# Designing a minibinder for an Alkalicoccobacillus YpoC-like domain-containing protein

Target sequence: MSKVPTAFIRSPFYEDGATINNVAADASLLNGKLPLFWHDINDKKSTTMSWKREDQLPQLFKRWHMLDEELSVYHEQENKVEVAKRTPEFTALLIQAVFWINHQLVPRLEEVEQDIKGLDHVPPNCTDRVAFVLVAPQRYRCYIQMRSLMEELEKLYARLRVIEARGKK

Starting binder, the first template: MSEEEVEDRAEDLAFRILMSEDEEERRRLMEELERLLSSAPPEYRRKVELYIEVARLISRRFQ

Predicted starting complex, target first:
């Protein structure tokens, strides 16, 4: 049980004073039981991370698509309550994908838009699109923008995997 | 205008700036967004200010 670092306090993810309590032993990105930004928070508090992006990004994408299926329905229904419940995780996974594809942890959420500018491999206009999304990610236009961004990120990741496999040889 | 209507208008203007390829159109939209801020009751301005910051970020890329 620990306090969420100040670096990760930002709506809609964590409010000031938030804590991370008892993480379930079976928690994973796929089952949605991990606290938001768990890998990025946890690894900064301990020794150097040993996980590989290839072990986590497939789970991230699959979980995100599960959330997308639900959000598609709830946005169509204009069900603000159910949208609000799912949007923080949906948005957090997108931000994590942007950084993890580049072999980087999310460093902080305050001014994360500026940190995206330093990444080598991002979708077109990624900084601007994420900045727009983060004003009010529960809004329909932001949801649609996030779907477009994730599609581009998955394609980018696939291309990078091919390039990197060749370079290793 | 209600708070929701002000926020909806600000989002729409910022989104149109995000998607526009025309500098003149972006300039007109930015002026409209700034007028919205000026005319909004002070208690409704927070989200409008956030959209203005996003719009300014976008506009700087095209200079």
């Amino acid at each position: 049980m620990s306090k969420v670092p100040t670096a990760f306090i930002r709506s809609p993810f964590y409010e000031d004073g938030a804590t991370i309590n008892n993480v379930a032993a079976d928690a994973s990105l796929l089952n949605g039981k991990l606290p938001l930004f768990w890998h990025d928070i946890n690894d900064k508090k301990s020794t150097t991370m040993s996980w590989k992006r290839e072990d986590q990004l497939p789970q991230l994408f699959k979980r995100w698509h599960m959330l997308d299926e639900e959000l598609s329905v709830y946005h169509e229904q204009e069900n603000k309550v159910e949208v609000a419940k799912r949007t923080p995780e949906f948005t957090a996974l997108l931000i994590q994908a942007v950084f993890w594809i580049n072999h980087q942890l999310v460093p902080r959420l305050e001014e994360v838009e500026q940190d995206i500018k330093g990444l080598d491999h991002v979708p077109p206009n990624c900084t601007d699109r994420v900045a727009f999304v983060l004003v009010a990610p529960q809004r329909y236009r932001c949801y649609i923008q996030m779907r477009s961004l994730m599609e581009e990120l998955e394609k980018l990741y696939a291309r990078l995997r091919v390039i990197e496999a060749r370079g290793k040889k | 205008m209600s708070e929701e209507e002000v926020e909806d208008r600000a989002e729409d203007l910022a989104f149109r700036i995000l998607m526009s390829e025309d500098e003149e159109e972006r300039r007109r939209l930015m002026e409209e967004l700034e007028r919205l801020l000026s005319s909004a009751p002070p208690e409704y301005r927070r989200k409008v200010e956030l959209y203005i910051e996003v719009a300014r970020l976008i506009s700087r890329r095209f200079q």

All structures and binding outcomes here come from computational prediction, not measurement.

## K47M

Problem: Binder K47, in helix 3, grazes target V135 and A136. Identify the impact of K47M on predicted binding strength.

Solution: It decreases sharply, so the template stays. Methionine only brushes V135. The lost charge may matter, but these faint contacts do not explain the drop.

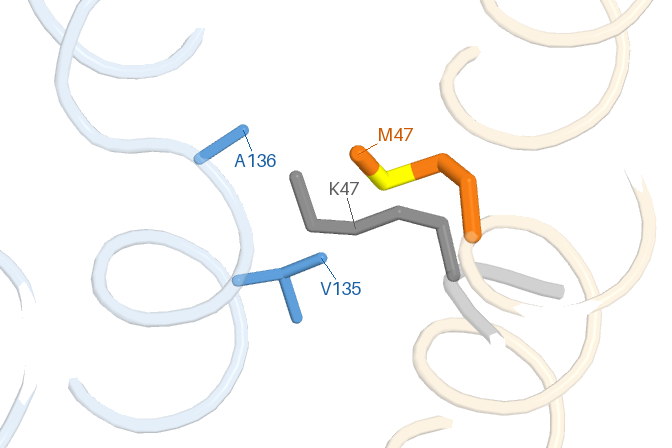
K47M near target V135 and A136, with the old side chain gray, the new one orange and target residues blue. Throughout, dashed lines are the polar contacts of just the one model drawn; the text counts only contacts that most of the models share.

## S38A and K47I

Problem: Binder S38, in helix 2, has no stable target contact, while K47 skims target V135 and A136. Predict the consequence of S38A with K47I for engagement.

Solution: Probably much weaker engagement, and neither mutation is kept. A38 stays off the target and I47 grazes V135. Both mutants with a hydrophobic residue at 47 fare badly, though S38A could contribute here.

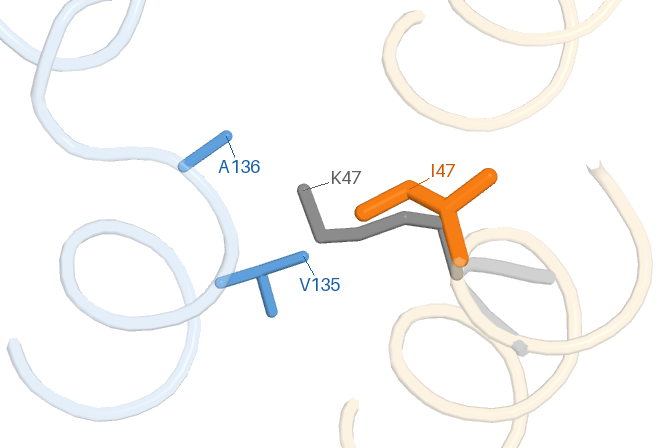
K47I beside target V135 and A136.

## L57Y

Problem: Binder L57, in helix 3, lightly touches target K117, T127, D128 and A131. Is complex formation predicted to be favoured or disfavoured by L57Y?

Solution: Strongly disfavoured, so L57 stays. Tyrosine hydrogen-bonds to K117 and rests against it, T127 and A131. However, binder Y51 and V54 lose target F132, and V54 replaces binder L50 against target V135. The larger ring probably shifts helix 3.

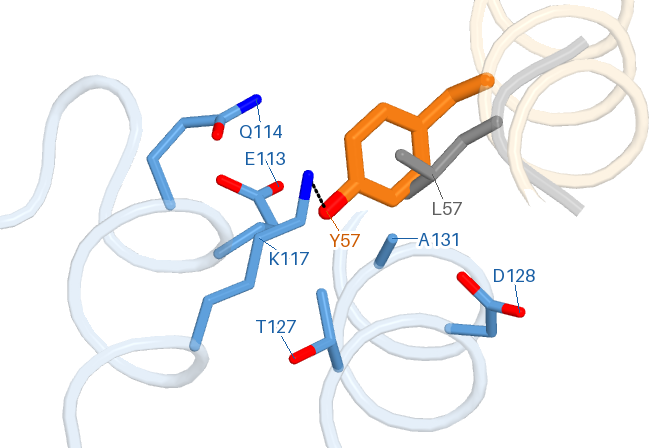
L57Y among target K117, T127, D128 and A131.

## D8N

Problem: Binder D8, in helix 1, forms a salt bridge with target R139. How does predicted binding shift, if at all, with D8N?

Solution: It hardly shifts, and the template keeps D8. Asparagine hydrogen-bonds to R139, so a neutral polar partner appears sufficient.

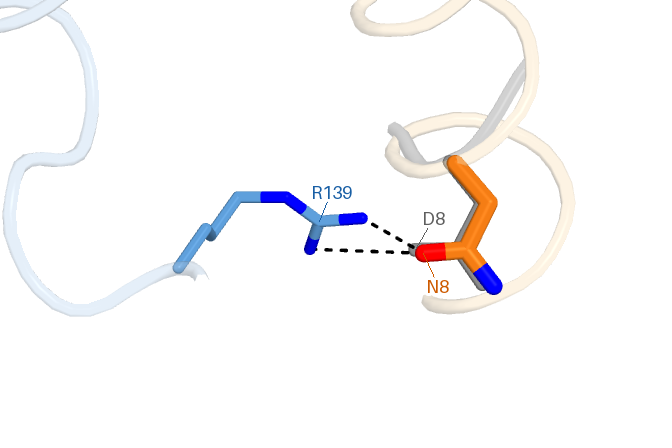
D8N next to target R139.

## E21D and R61N

Problem: Binder E21, in a loop, makes no lasting target contact. Binder R61, in helix 3, hydrogen-bonds to target N125 and lies against D128 in a salt bridge. Do E21D and R61N improve complementarity?

Solution: No, predicted binding is about unchanged, and neither is kept. D21 remains uninvolved, while N61 touches D128 and hydrogen-bonds to it and target K117, perhaps offsetting the lost interactions.

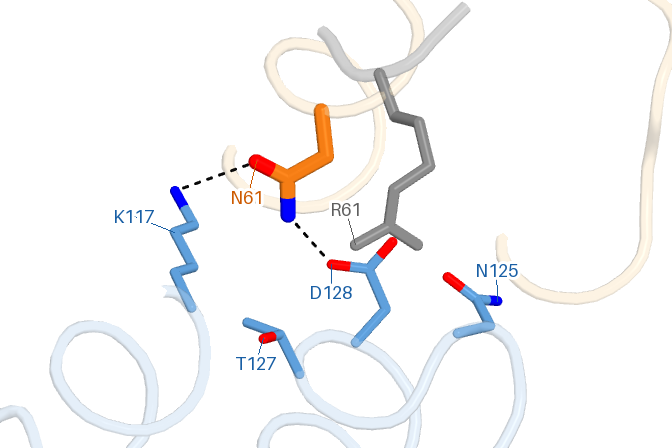
R61N with target K117, N125 and D128.

## L18Y and Y51V

Problem: Binder L18, in helix 1, sits against target D128, R129 and F132. Binder Y51, in helix 3, covers target F132 and V135. Identify the impact of L18Y with Y51V on predicted binding strength.

Solution: It decreases greatly, and the template stands. The mutant has no reliable docked arrangement, so its contacts are unknown. Crowding at 18, lost packing at 51, or both could be responsible.

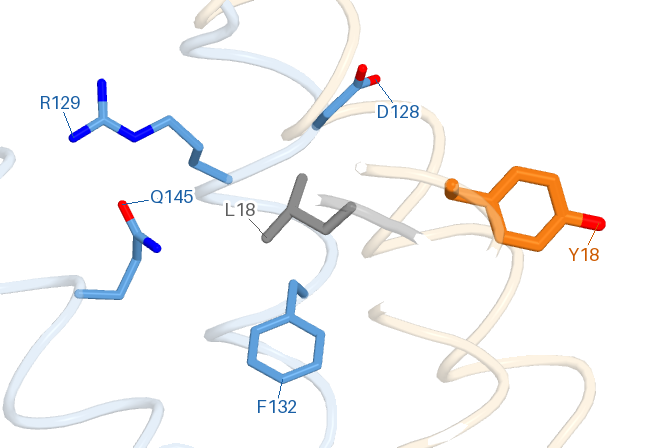
L18Y, overlaid on the template's pose, near target D128, R129 and F132.

## E11H and F62R

Problem: Binder E11, in helix 1, touches target F132, R139 and R141 and forms a salt bridge with R139. Binder F62, in helix 3, has no consistent contact. Predict the consequence of E11H with F62R for engagement.

Solution: Probably stronger engagement, and this mutant becomes the template. H11 keeps all three neighbours without the salt bridge, and R62 pairs with target D128. Binder R61 now leans on target T127, giving up its N125 hydrogen bond and its packing against D128. Histidine may suit the mixed aromatic and charged patch, but the two mutations' effects cannot be separated here.

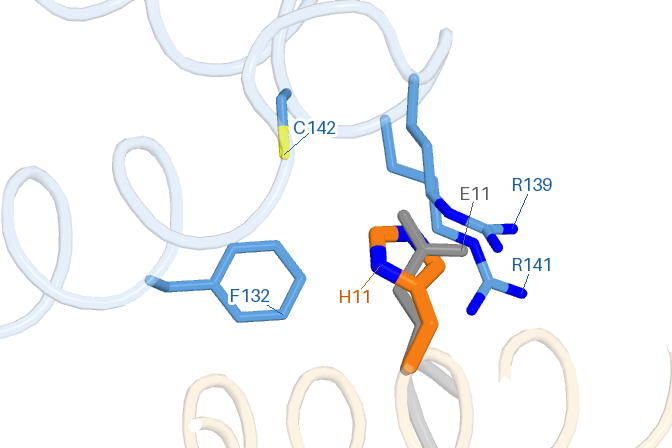
E11H against target F132, R139 and R141.

## V54W and R62N

Problem: Binder V54, in helix 3, nestles against target A131 and F132, and binder R62 pairs with target D128. Is complex formation predicted to be favoured or disfavoured by V54W with R62N?

Solution: Heavily disfavoured, so both are dropped. W54 keeps valine's neighbours and hydrogen-bonds to the D128 backbone, but N62 loses contact and binder L50 leaves target V135. Tryptophan's bulk is a plausible cause, though it is not tested alone.

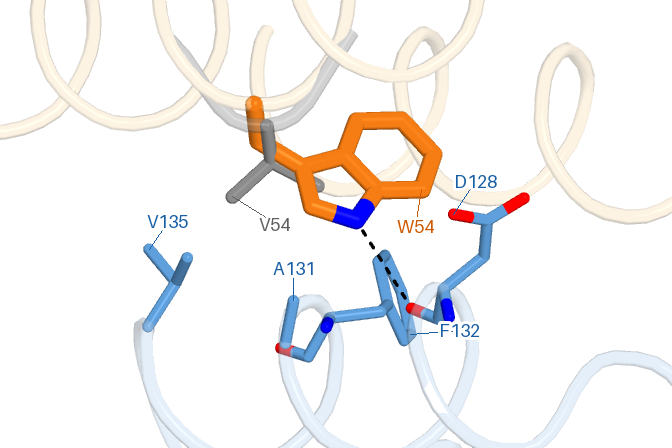
V54W with target D128, A131, F132 and V135.

## H11F and R46Y

Problem: Binder H11 meets target F132, R139 and R141, whereas binder R46, in helix 3, has no regular contact. How does predicted binding shift with H11F and R46Y?

Solution: It shifts far downward, and the template is retained. F11 adds target C142, while Y46 stays clear. Binder E7 gains a salt bridge to R139 and V54 reaches target V135, but Y51 loses F132. That rearrangement may be costly, with either mutation to blame.

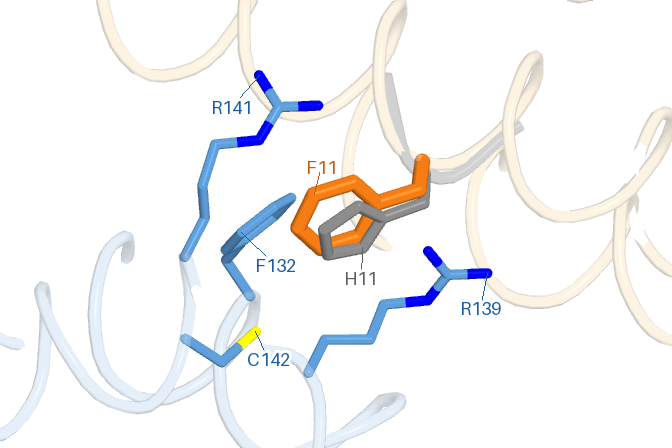
H11F among target F132, R139, R141 and C142.

## F15Y

Problem: Binder F15, in helix 1, lies against target F132 and R141. Does F15Y improve complementarity?

Solution: No, predicted binding is essentially unchanged, so F15 stays. Tyrosine keeps both contacts, suggesting that the ring does the work and the hydroxyl is merely tolerated.

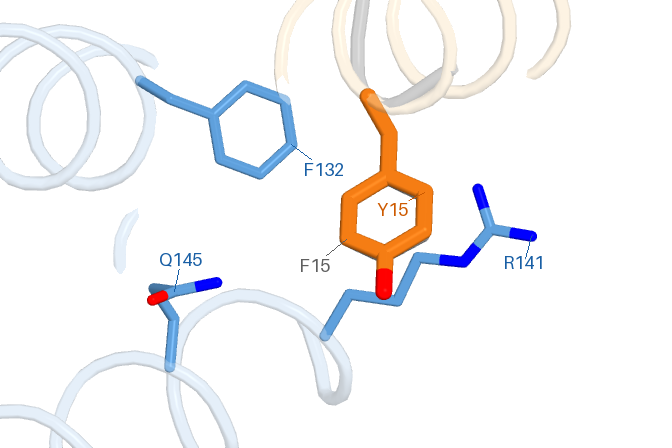
F15Y beside target F132 and R141.

## Y51W

Problem: Binder Y51 spans target F132 and V135. Identify the impact of Y51W on predicted binding strength.

Solution: It decreases steeply, so Y51 remains. Tryptophan keeps both partners and adds target A136, and binder E7 pairs with target R139. Yet binder L50 again yields V135 to V54, suggesting that the wider ring unseats helix 3.

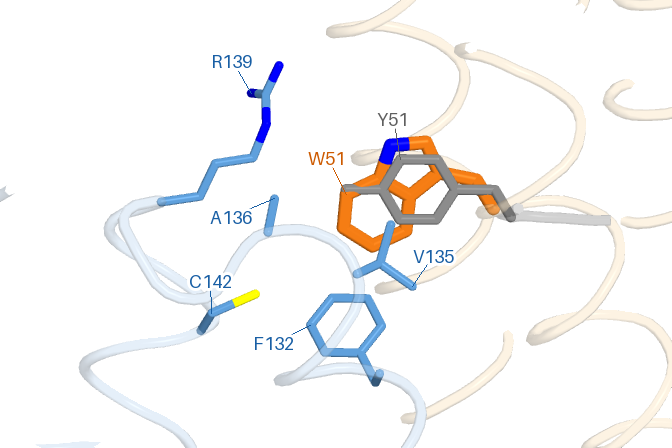
Y51W against target F132, V135 and A136.

## R62H

Problem: Binder R62 forms a salt bridge with target D128. Predict the consequence of R62H for engagement.

Solution: Probably little change, and R62 is kept. Histidine has no stable contact, and binder R61 leaves target T127. The salt bridge seems dispensable, hinting that E11H and V54W mattered more than their partner mutations at 62.

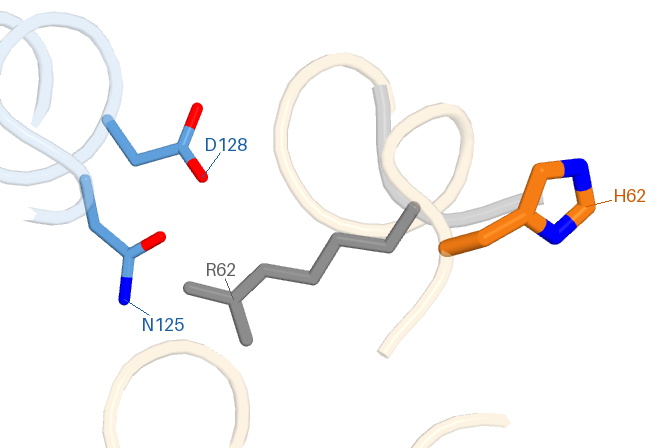
R62H near target N125 and D128.

## H11D

Problem: Binder H11 rests on target F132, R139 and R141. Is complex formation predicted to be favoured or disfavoured by H11D?

Solution: Markedly disfavoured, so H11 stays. Aspartate forms salt bridges with both arginines, binder E7 pairs with R139, and binder D12 settles against R141. But both D11 and binder Y51 lose F132. Extra charge pairing apparently cannot replace that packing.

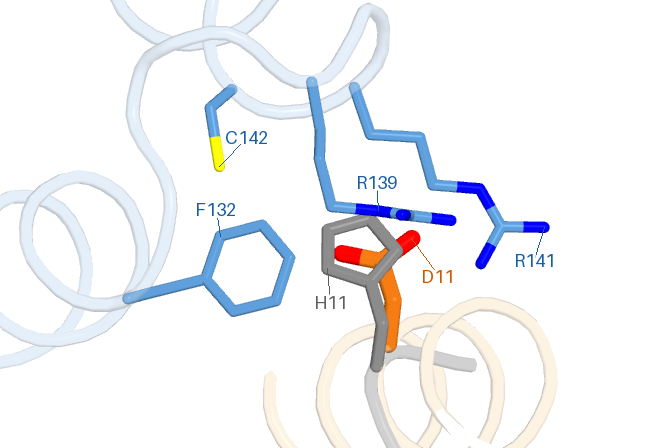
H11D with target F132, R139 and R141.

## L18F

Problem: Binder L18 fits against target D128, R129 and F132. How does predicted binding shift with L18F?

Solution: It shifts steeply downward, and L18 is retained. Phenylalanine keeps D128 and R129 but loses F132, as do binder A14 and Y51. Binder R62's salt bridge also breaks. The rigid ring probably fits poorly and pushes its neighbours off F132.

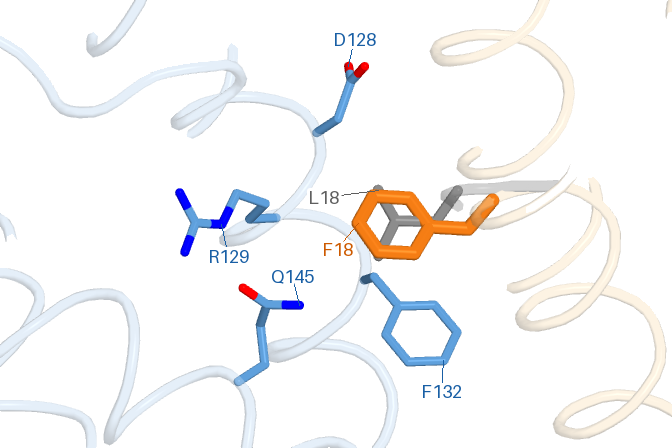
L18F near target D128, R129 and F132.

## V54K

Problem: Binder V54 contacts target A131 and F132. Does V54K improve complementarity?

Solution: No, predicted binding worsens greatly, so V54 stays. No dependable pose emerges. Lysine would likely put a long, charged side chain into a snug nonpolar site.

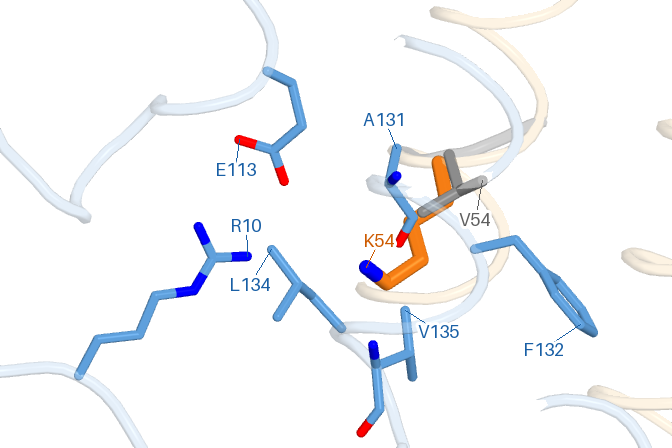
V54K, superimposed on the template's pose, near target A131, F132 and V135.

## H11F

Problem: Binder H11 adjoins target F132, R139 and R141. Identify the impact of H11F alone on predicted binding strength.

Solution: It decreases sharply, and the template holds. F11 again adds target C142 while binder Y51 loses F132, so R46Y is not needed for the drop. The larger, nonpolar ring may disturb packing that histidine preserves.

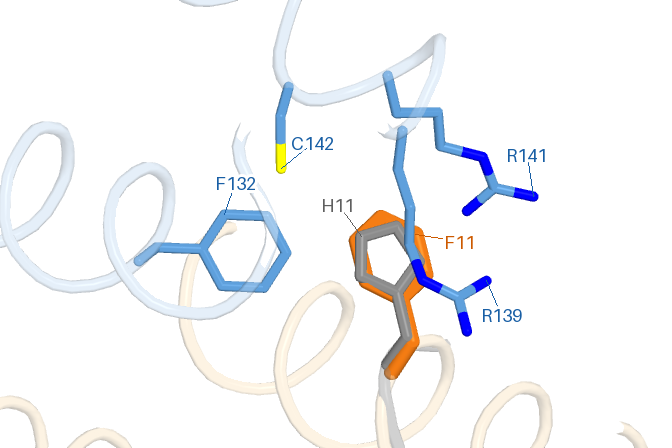
H11F beside target F132, R139, R141 and C142.

## R61N

Problem: Binder R61 touches target T127 and pairs with D128, but sits near the positively charged target K117. Predict the consequence of R61N alone for engagement.

Solution: Probably stronger engagement, and the mutant becomes the template. Asparagine hydrogen-bonds to K117 and D128, likely replacing repulsion with a bridge between opposite charges. Its earlier neutral result came with E21D and without H11 and R62, so its value may depend on context.

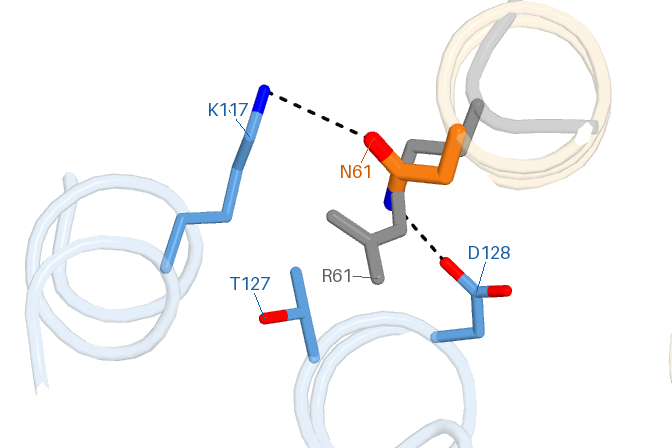
R61N among target K117, T127 and D128.

## What this target wants

The best design carries E11H, R61N and F62R, and is predicted to bind far better than the start, with a confidently modelled interface.

Its sequence: MSEEEVEDRAHDLAFRILMSEDEEERRRLMEELERLLSSAPPEYRRKVELYIEVARLISRNRQ

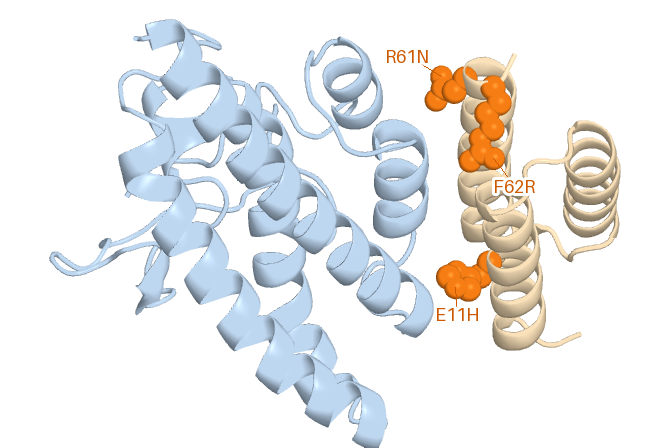
The whole final complex, with the target pale blue, the binder pale orange and side chains that differ from the start as orange spheres.

The predictions favour close packing around target F132 by binder H11, A14, F15 and L18 in helix 1, and Y51 and V54 in helix 3. Position 11 does best with histidine, 15 accepts phenylalanine or tyrosine, 18 prefers leucine, 51 tyrosine, and 54 a small hydrophobic residue. Binder K47 and L50 flank target V135, and I58 rests on target D128.

Polar residues suit the edges. Binder D8 and D12 pair with target R139 and R141, though asparagine also serves at 8. Neutral N61 bridges target K117 and D128, while the charge at 62 appears optional.

The predictions argue against larger aromatic residues at 18, 51, 54 and 57, phenylalanine or aspartate at 11, lysine at 54, and hydrophobic replacements for K47. Added contacts do not rescue any mutant that pulls binder Y51 off target F132 or binder L50 off target V135.